# Mutations in a nanobody designed against a Methylosinus ProQ/FinO domain-containing protein

The starting design is a nanobody (VHH) that lies against a largely helical surface of its target, a ProQ/FinO domain-containing protein from an unclassified Methylosinus. All structures and effects on binding described here come from computation, not experiment.

Target sequence, possibly a single domain of the protein: MPDAVSFPPGAVADRRERRLAVHARHVRRILCERFPLAFRGRGANKPPLKIGIGHDVQLAMPELPPIALVAALRDYASGPTYCRNLTAGAQRIGLDGEPAGQVSAAEADQAAFRMAVFRKNAAACASPAQEKGEEI

Starting binder sequence: QVQLQESGGGLVQAGGSLRLSCAASGNTSSIKIMGWYRQAPGKEREFVAGIQDDLTYYADSVKGRFTISRDNAKNTVYLQMNSLKPEDTAVYYCAAGLSYYLFDYWGQGTQVTVSS

Predicted complex (target, then binder):
């Protein structure tokens, strides 16, 4: 399965999926607790995941609603702490933290575009909101 | 809902040029990013170029030869492809994302064939 399972091409931006965003964060917390070798917490550096890892989660936790699981995986894999690790040849990990494939060059090119977008958006937000420095 | 329609594909000799267009319709004001992907026979679909406002980004294999641009008045993104090589032969897909992070909508694809 290509990384498209984490970002399925048929994943239409359904308004119901946006209402599931709260459920997605809750399911992410469950995934981190249940499979800590694969899923990292908020802000942590996130290794690339096995393509098709959602199927493995469904087998291990059939009680999770599939639509909420898909939303959780999209939310997990959409941020910069995940995307920055999608470099060509980077190792993917399964639920047990063991090697489960590699990031392709095509996947790395897409991730690099996403990282460029993240950096541009972060710079734009930081400019107008830098009145008060970080309290240290 | 967003619909994407590609056009401009065809047969061209190596060294030639083509301009692909992707017209977006529907809820186009929600689109944050757009891009082009391609898929050659027997290969995975691969990123070609992406655009967000004035930010453009290109796969290494097309840098200096391809240019992505957009016309917000027409809700259209373009891919100008110059110095085409047989290796550029593929189905080209337009993509659009409602967030800055993911592409949510895909076109049907347009065939580009570069003959030697």
């Amino acid at each position: 399965m290509p990384d498209a399972v984490s970002f399925p091409p048929g994943a239409v931006a359904d308004r119901r999926e946006r209402r599931l965003a709260v459920h997605a964060r809750h399911v992410r917390r469950i995934l981190c607790e249940r499979f800590p070798l694969a899923f990292r917490g908020r802000g942590a550096n996130k290794p690339p995941l096995k393509i098709g890892i959602g199927h493995d989660v469904q087998l291990a936790m059939p009680e999770l609603p599939p639509i909420a699981l898909v939303a959780a995986l999209r939310d997990y894999a959409s941020g910069p702490t995940y995307c920055r690790n999608l470099t060509a040849g980077a190792q993917r990990i399964g639920l047990d933290g063991e090697p489960a494939g590699q990031v392709s060059a095509a996947e790395a090119d897409q991730a690099a575009f996403r990282m460029a977008v993240f950096r541009k958006n972060a710079a734009a937000c930081a400019s107008p909101a830098q009145e008060k420095g970080e309290e240290i | 809902q967003v619909q994407l329609q590609e056009s401009g594909g065809g047969l061209v000799q190596a060294g030639g040029s083509l301009r692909l267009s992707c017209a977006a319709s529907g809820n186009t004001s929600s689109i944050k990013i757009m891009g082009w992907y391609r898929q050659a026979p027997g290969k995975e679909r691969e990123f070609v170029a992406g655009i967000q406002d004035d930010l453009t980004y290109y796969a290494d294999s097309v840098k200096g030869r391809f240019t992505i641009s957009r016309d917000n008045a027409k809700n259209t993104v373009y891919l100008q492809m110059n110095s085409l090589k047989p290796e550029d032969t593929a189905v080209y897909y337009c993509a659009a994302g409602l967030s800055y992070y993911l592409f949510d909508y895909w076109g049907q694809g347009t065939q580009v064939t570069v003959s030697s």

Numbering is sequential along each chain and follows no antibody scheme. Binder I33, F47, Y57 and F103 gather around target F113, and binder Y37 hydrogen-bonds to target Q110. CDR2 follows the target helix from D109 to K120, while CDR3 reaches target R114, V117, F118 and N121, as well as R74 and S78.

## D53I/L98V/Y105F

Binder D53, in CDR2, forms a salt bridge with target K120, whereas L98 and Y105, in CDR3, make no consistent target contact. Weaker binding is computed for this mutant, and the starting design remains the running best. The mutant cannot be placed reliably on the target. Removal of the charge at position 53 is a plausible cause, but the mutations are not separated.

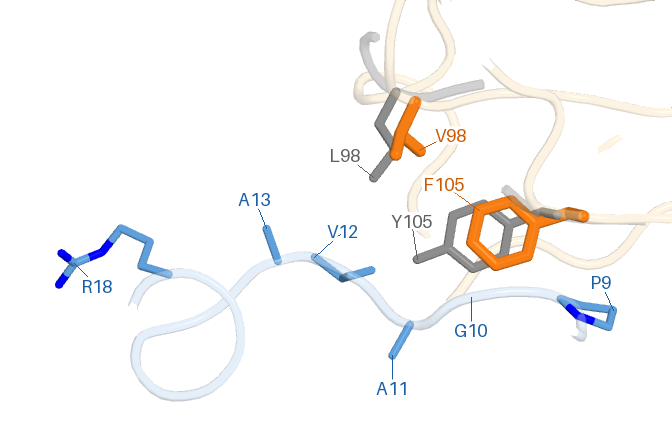
Binder Y105F and L98V with target P9 to A13 and R18; old side chains are gray, new ones orange and target residues blue. Only one of the repeated predictions is pictured each time, with dashes for its possible hydrogen bonds; the discussion ignores those that don't recur across predictions.

## L55A

Binder L55, in CDR2, rests against target A116, V117 and K120. With alanine here, predicted binding drops sharply, and the mutation is discarded. No dependable binding geometry emerges. Leucine probably covers a nonpolar patch, including the aliphatic stem of K120, that a methyl group leaves exposed.

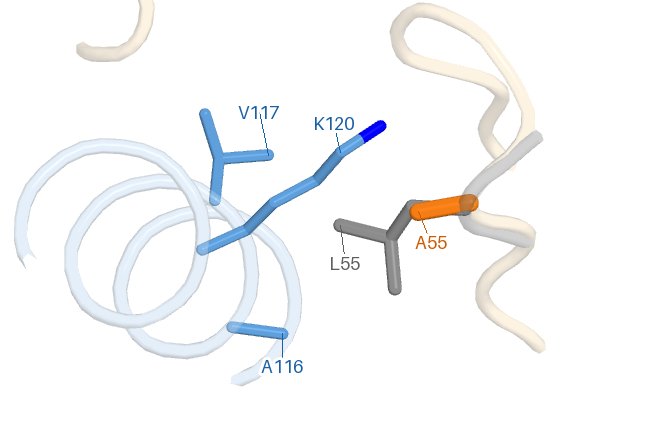
Binder L55A, overlaid on the earlier design's pose, with target A116, V117 and K120.

## G50Y/D54E/A59K

In CDR2, binder G50 grazes target F113, D54 pairs with target K120, and A59 lies against target D109. The mutant complex is likely looser than that of the running best, which is retained. Its arrangement is uncertain. Crowding where glycine and alanine gain large side chains could be responsible, as could the longer acid at position 54.

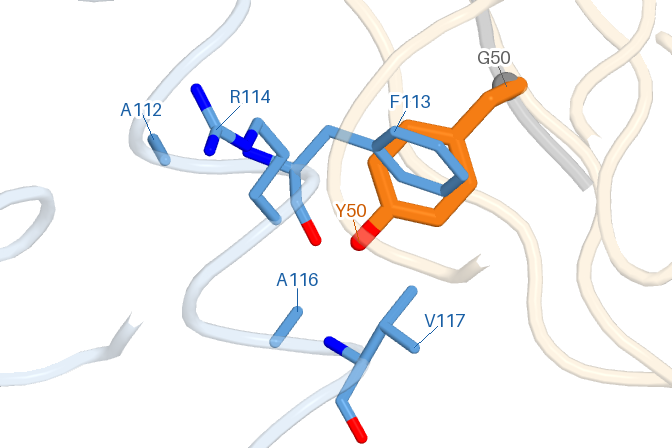
Binder G50Y, overlaid on the earlier design's pose, with target A112, F113, R114, A116 and V117.

## N27A/L55Q

Binder N27, in CDR1, has no regular partner on the target, while L55 covers target A116, V117 and K120. Computed binding is much weaker, and the pair is set aside. The new contacts cannot be assigned with confidence. Given the L55A result, a polar amide on the nonpolar patch is the likelier cause, although N27A may contribute.

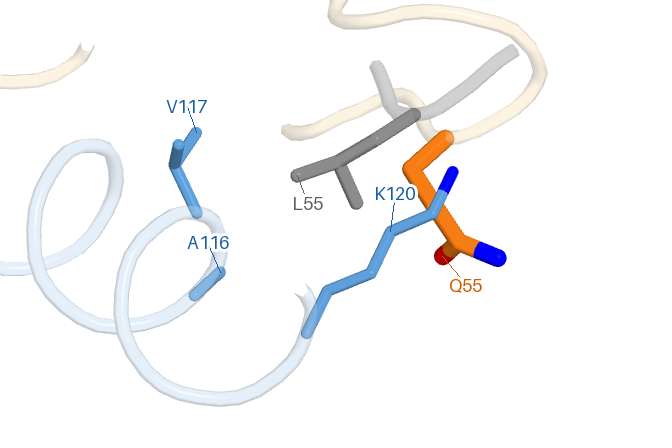
Binder L55Q with target A116, V117 and K120.

## M34Q/Y57L/F103T

All three binder residues meet target F113: M34 in CDR1 only lightly, Y57 in CDR2 and F103 in CDR3 more fully. Y57 also touches target A112. Modelled binding falls steeply, so the running best is unchanged. The mutant has no well-defined placement. Removing two aromatic rings together may dismantle the enclosure around F113.

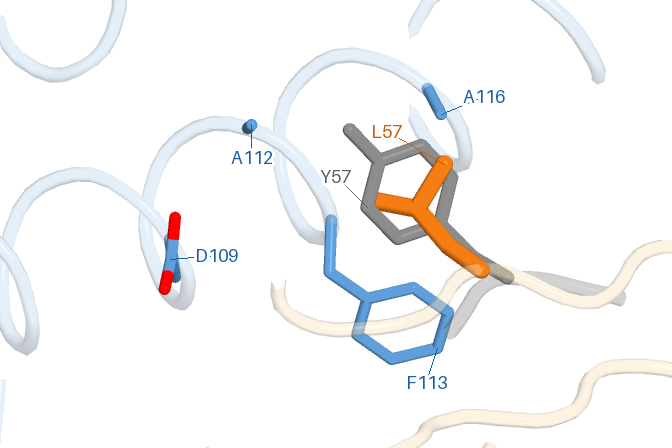
Binder Y57L with target D109, A112, F113 and A116.

## Y57T

Here binder Y57, which contacts target A112 and F113, is mutated alone. The complex is likely about as tight as with the running best, and tyrosine is kept. T57 still touches F113 but not A112, the binder shifts, and binder Q52 loses its backbone hydrogen bond with target K120. An aromatic ring therefore seems dispensable at this position.

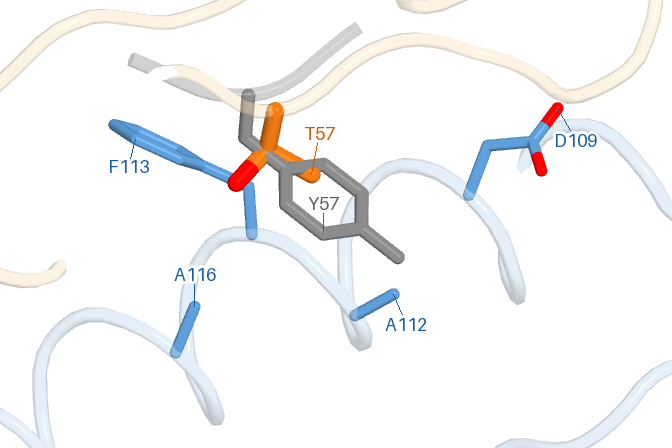
Binder Y57T with target D109, A112, F113 and A116.

## Y105I

Binder Y105, at the end of CDR3, makes no lasting contact with the target. Computed binding is essentially unaltered, and the mutation is not adopted. I105 likewise finds no partner, which probably explains the tolerance, although binder Y100 loses contact with target N121.

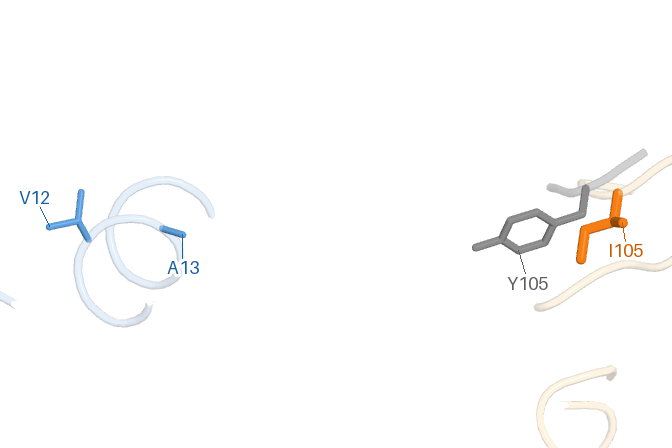
Binder Y105I with target V12 and A13.

## D54A

Binder D54 is one of two adjacent aspartates that form salt bridges with target K120. With alanine in its place, predicted binding drops, and aspartate stays. The mutant's position on the target is unresolved, but the result suggests that binder D53 alone cannot make up for the missing carboxylate.

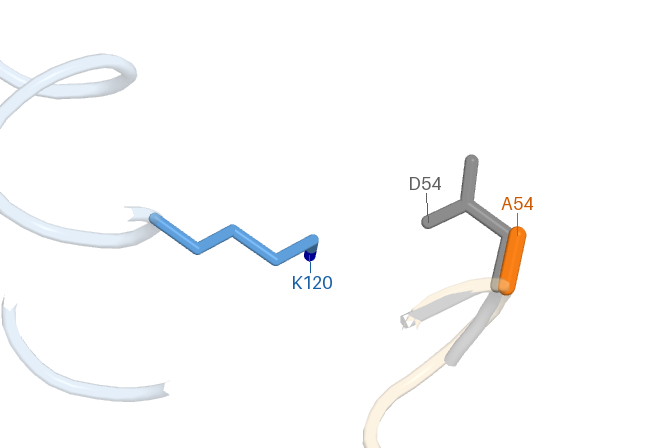
Binder D54A with target K120.

## Q52Y/Y100F

Binder Q52, in CDR2, contacts target V117 and K120 and has a backbone hydrogen bond with the latter. Binder Y100, in CDR3, lies against target V117 and N121. The mutant complex is likely tighter, and this design becomes the running best.

Y52 still contacts V117 and K120 but now hydrogen-bonds to N121 instead. F100 keeps the partners of Y100, and binder D53 settles against K120. The ring at position 52 may cover the helix better while offering a polar tip, and the loss of a hydroxyl at position 100 may suit the nonpolar V117. Neither mutation can be credited alone.

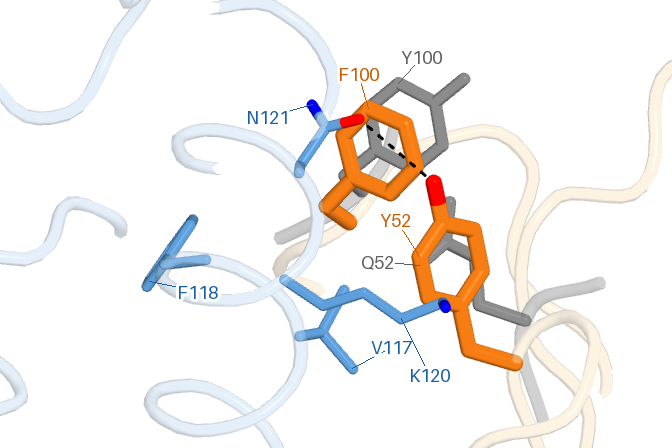
Binder Q52Y and Y100F with target V117, F118, K120 and N121.

## Y101R

Binder Y101, in CDR3, touches target S78 and F118 and has a backbone hydrogen bond with target R114. Tighter binding is computed for Y101R, which joins the running best. Arginine preserves these contacts and adds a hydrogen bond to S78, although binder I33 loses contact with target F113. Its long aliphatic stem probably stands in for the ring while its polar end supplies hydrogen-bond donors.

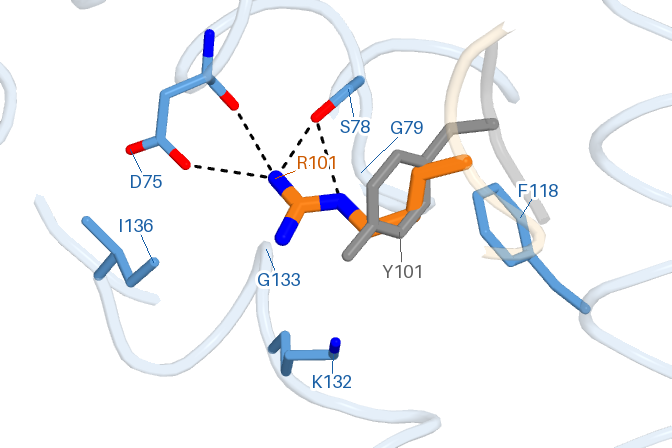
Binder Y101R with target D75, S78, G79, F118, K132, G133 and I136.

## D53W/R101Q/L102Y

Binder D53 lies against target K120, R101 engages target S78, R114 and F118, and its CDR3 neighbor L102 touches target R74 and S78. Modelled binding holds roughly steady, and the mutations are not carried forward.

The binder shifts, with W53 still against K120. Q101 keeps only F118, while Y102 retains both partners and adds a hydrogen bond to the R74 backbone. Binder I33 regains target F113. Gains and losses may cancel, so the individual mutations need not be neutral.

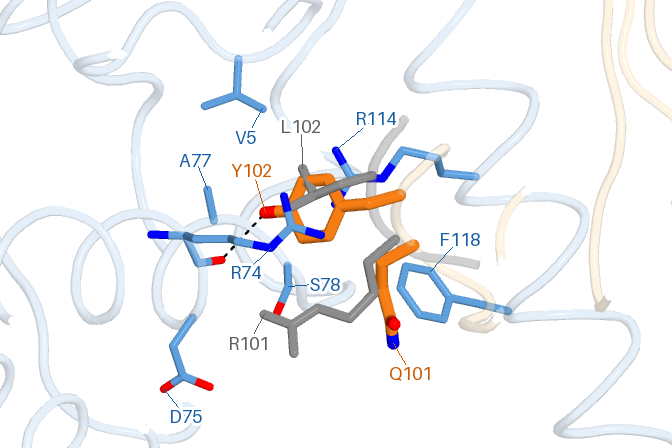
Binder R101Q and L102Y with target V5, R74, D75, A77, S78, R114 and F118.

## I51V/Y52E/L102V

Binder I51, in CDR2, only brushes target F113. Y52 contacts target V117, K120 and N121, and L102 meets target R74 and S78. The complex is likely looser than with the running best, which stands.

E52 gains a salt bridge and a backbone hydrogen bond with K120 but lacks the bond to N121. V102 no longer reaches S78, and binder D53 stops resting against K120. The new charge pair apparently does not offset the combined losses.

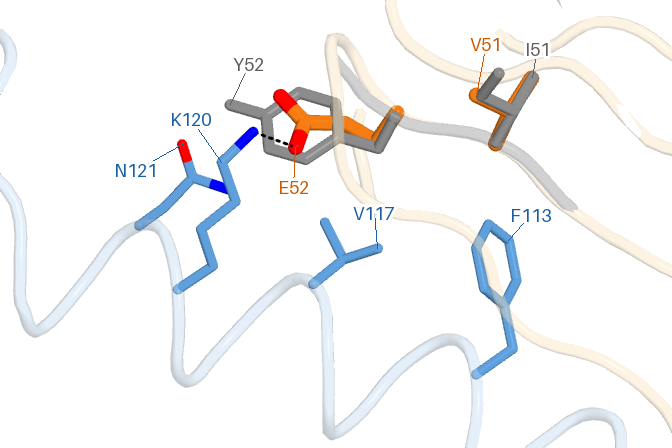
Binder Y52E and I51V with target F113, V117, K120 and N121.

## G50R/F100I

Binder G50 makes marginal contact with target F113, and F100 sits against target V117 and N121. Far weaker binding is computed, and neither mutation is kept. No reliable structure is available to explain it. Both mutants that enlarge G50 fare poorly, which suggests limited room there, but neither isolates that change, and the β-branched I100 may also fit badly.

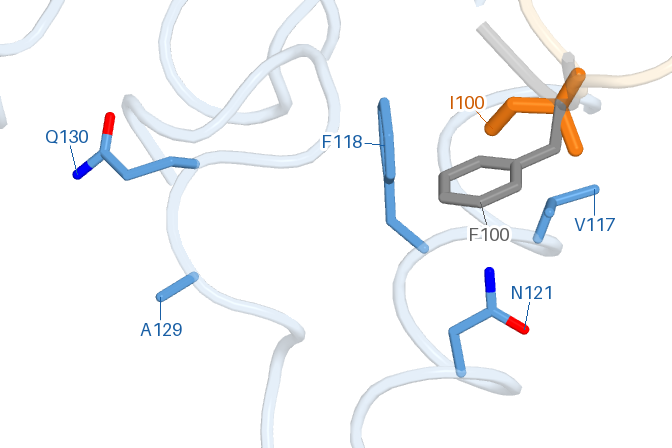
Binder F100I with target V117, F118, N121, A129 and Q130.

## L55W/F100E/L102E

Three hydrophobic binder residues change: L55 on target A116, V117 and K120, F100 on target V117 and N121, and L102 on target R74 and S78. Predicted binding drops sharply, and the mutant is discarded.

W55 additionally reaches target F113, E100 hydrogen-bonds to N121, and E102 forms a salt bridge with R74. However, the binder moves, and K120 loses both its packing with binder D53 and its salt bridge with binder D54. The bulky tryptophan may displace CDR2, and a carboxylate beside V117 is probably costly to desolvate.

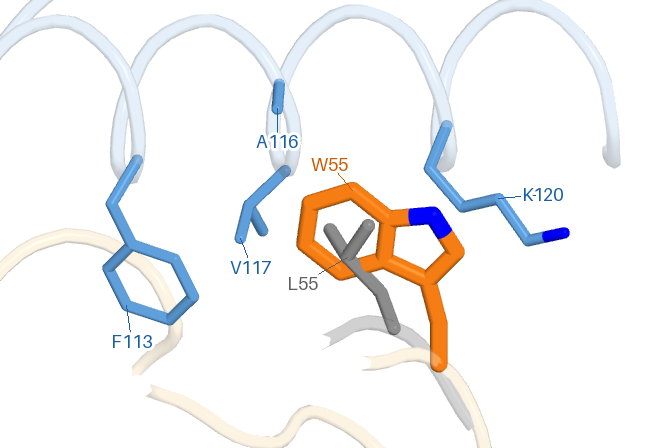
Binder L55W with target F113, A116, V117 and K120.

## D54A

The salt bridge from binder D54 to target K120 is removed again, now in a design carrying Y52, F100 and R101. The complex is likely looser than with the running best, so D54 is retained. A54 makes no stable target contact, the binder shifts, and binder R101 loses its hydrogen bond to target S78. A penalty in both backgrounds suggests that this charge pair helps position the binder.

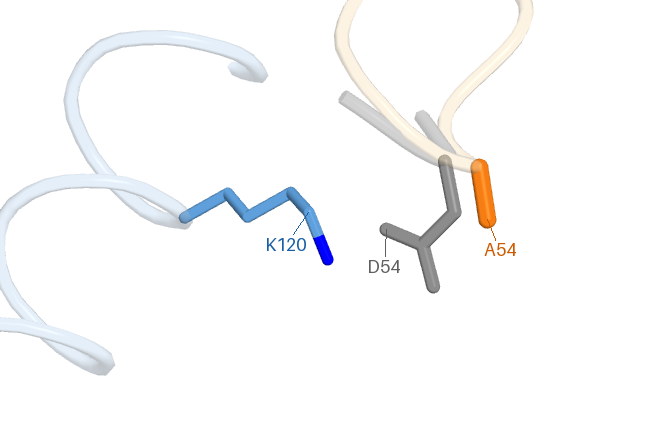
Binder D54A with target K120.

## A59Y

The methyl group of binder A59 sits next to target D109. Computed binding is much weaker with tyrosine, and alanine stays. Y59 still touches D109, but the binder is displaced. Binder D60 also moves away from the like charge of D109, which would ordinarily help. The likeliest explanation is that the ring is too large for this close approach.

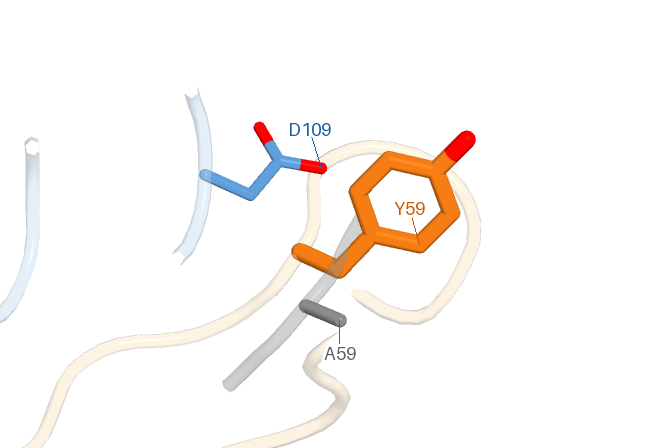
Binder A59Y with target D109.

## I51T/F100L/L102G

Binder I51 skims target F113, F100 contacts target V117 and N121, and L102 contacts target R74 and S78. Modelled binding rises, and the mutant becomes the running best.

T51 remains peripheral, and L100 keeps both partners while adding target F118. G102 gives up the leucine contacts and only grazes target R114, and binder R101 loses contact with F118. Leucine may fit the helix better than phenylalanine, and glycine may let CDR3 relax, but the contacts do not establish which mutation drives the gain.

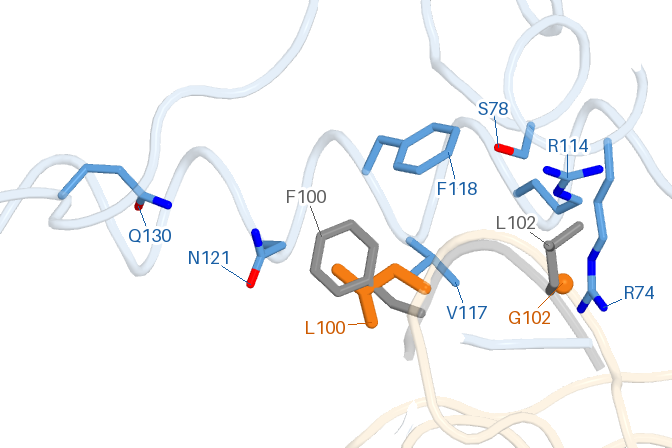
Binder F100L and L102G with target R74, S78, R114, V117, F118, N121 and Q130.

## L55F

Binder L55, on target A116, V117 and K120, is exchanged for an aromatic residue. The complex is likely far looser than with the running best, and leucine is kept. F55 touches the same residues, but binder D53 loses its packing and salt bridge with K120, and binder I33 loses V117. The rigid ring seems to disturb its neighbors, implying that shape matters here as well as hydrophobicity.

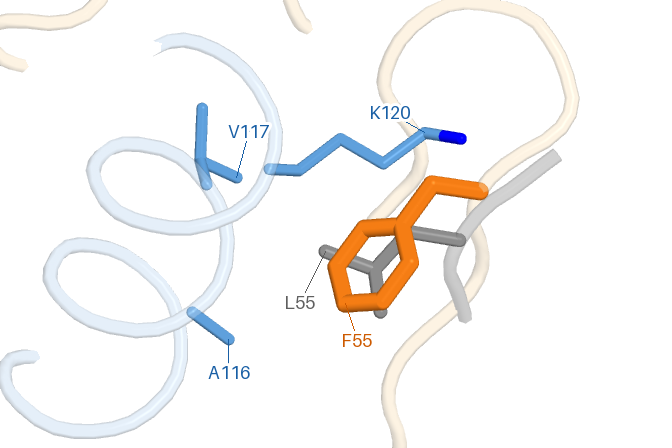
Binder L55F with target A116, V117 and K120.

## The final design and what the predictions favor

The best design overall carries I51T/Q52Y/Y100L/Y101R/L102G. It is predicted to bind far better than the starting design, and its interface is modelled with confidence.

Final binder sequence: QVQLQESGGGLVQAGGSLRLSCAASGNTSSIKIMGWYRQAPGKEREFVAGTYDDLTYYADSVKGRFTISRDNAKNTVYLQMNSLKPEDTAVYYCAAGLSLRGFDYWGQGTQVTVSS

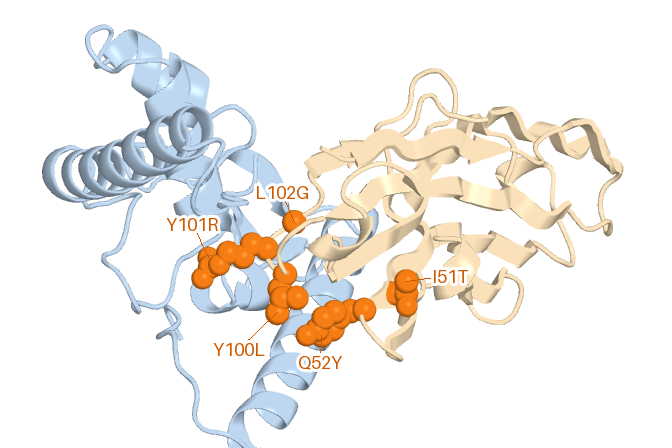
The whole final complex, with the target pale blue, the binder pale orange and side chains that differ from the start as orange spheres.

The predictions favor a binder that closely covers the nonpolar helix face at target F113, A116, V117 and F118 and supplies polar partners around it. The clearest preferences are leucine at binder position 55, aspartate at 54 to pair with target K120, and arginine at 101, which in the final complex hydrogen-bonds to target S78 and forms a salt bridge with target E135. Tyrosine at 52, leucine at 100, threonine at 51 and glycine at 102 are supported only as parts of combinations.

Binder F47 and F103 on target F113, Y37 on target Q110, and D104 on target R74 appear in both the starting and final interfaces, though none is tested alone. Binder positions 57 and 105 tolerate threonine and isoleucine, respectively.

The predictions disfavor shrinking or enlarging binder L55, removing the charge of D54, and adding bulk at A59. Less certainly, they disfavor a polar residue at 55, a large one at 50, and an acid at 52 or 100 against the nonpolar face. A new salt bridge or hydrogen bond is not enough to improve predicted binding when the surrounding fit suffers.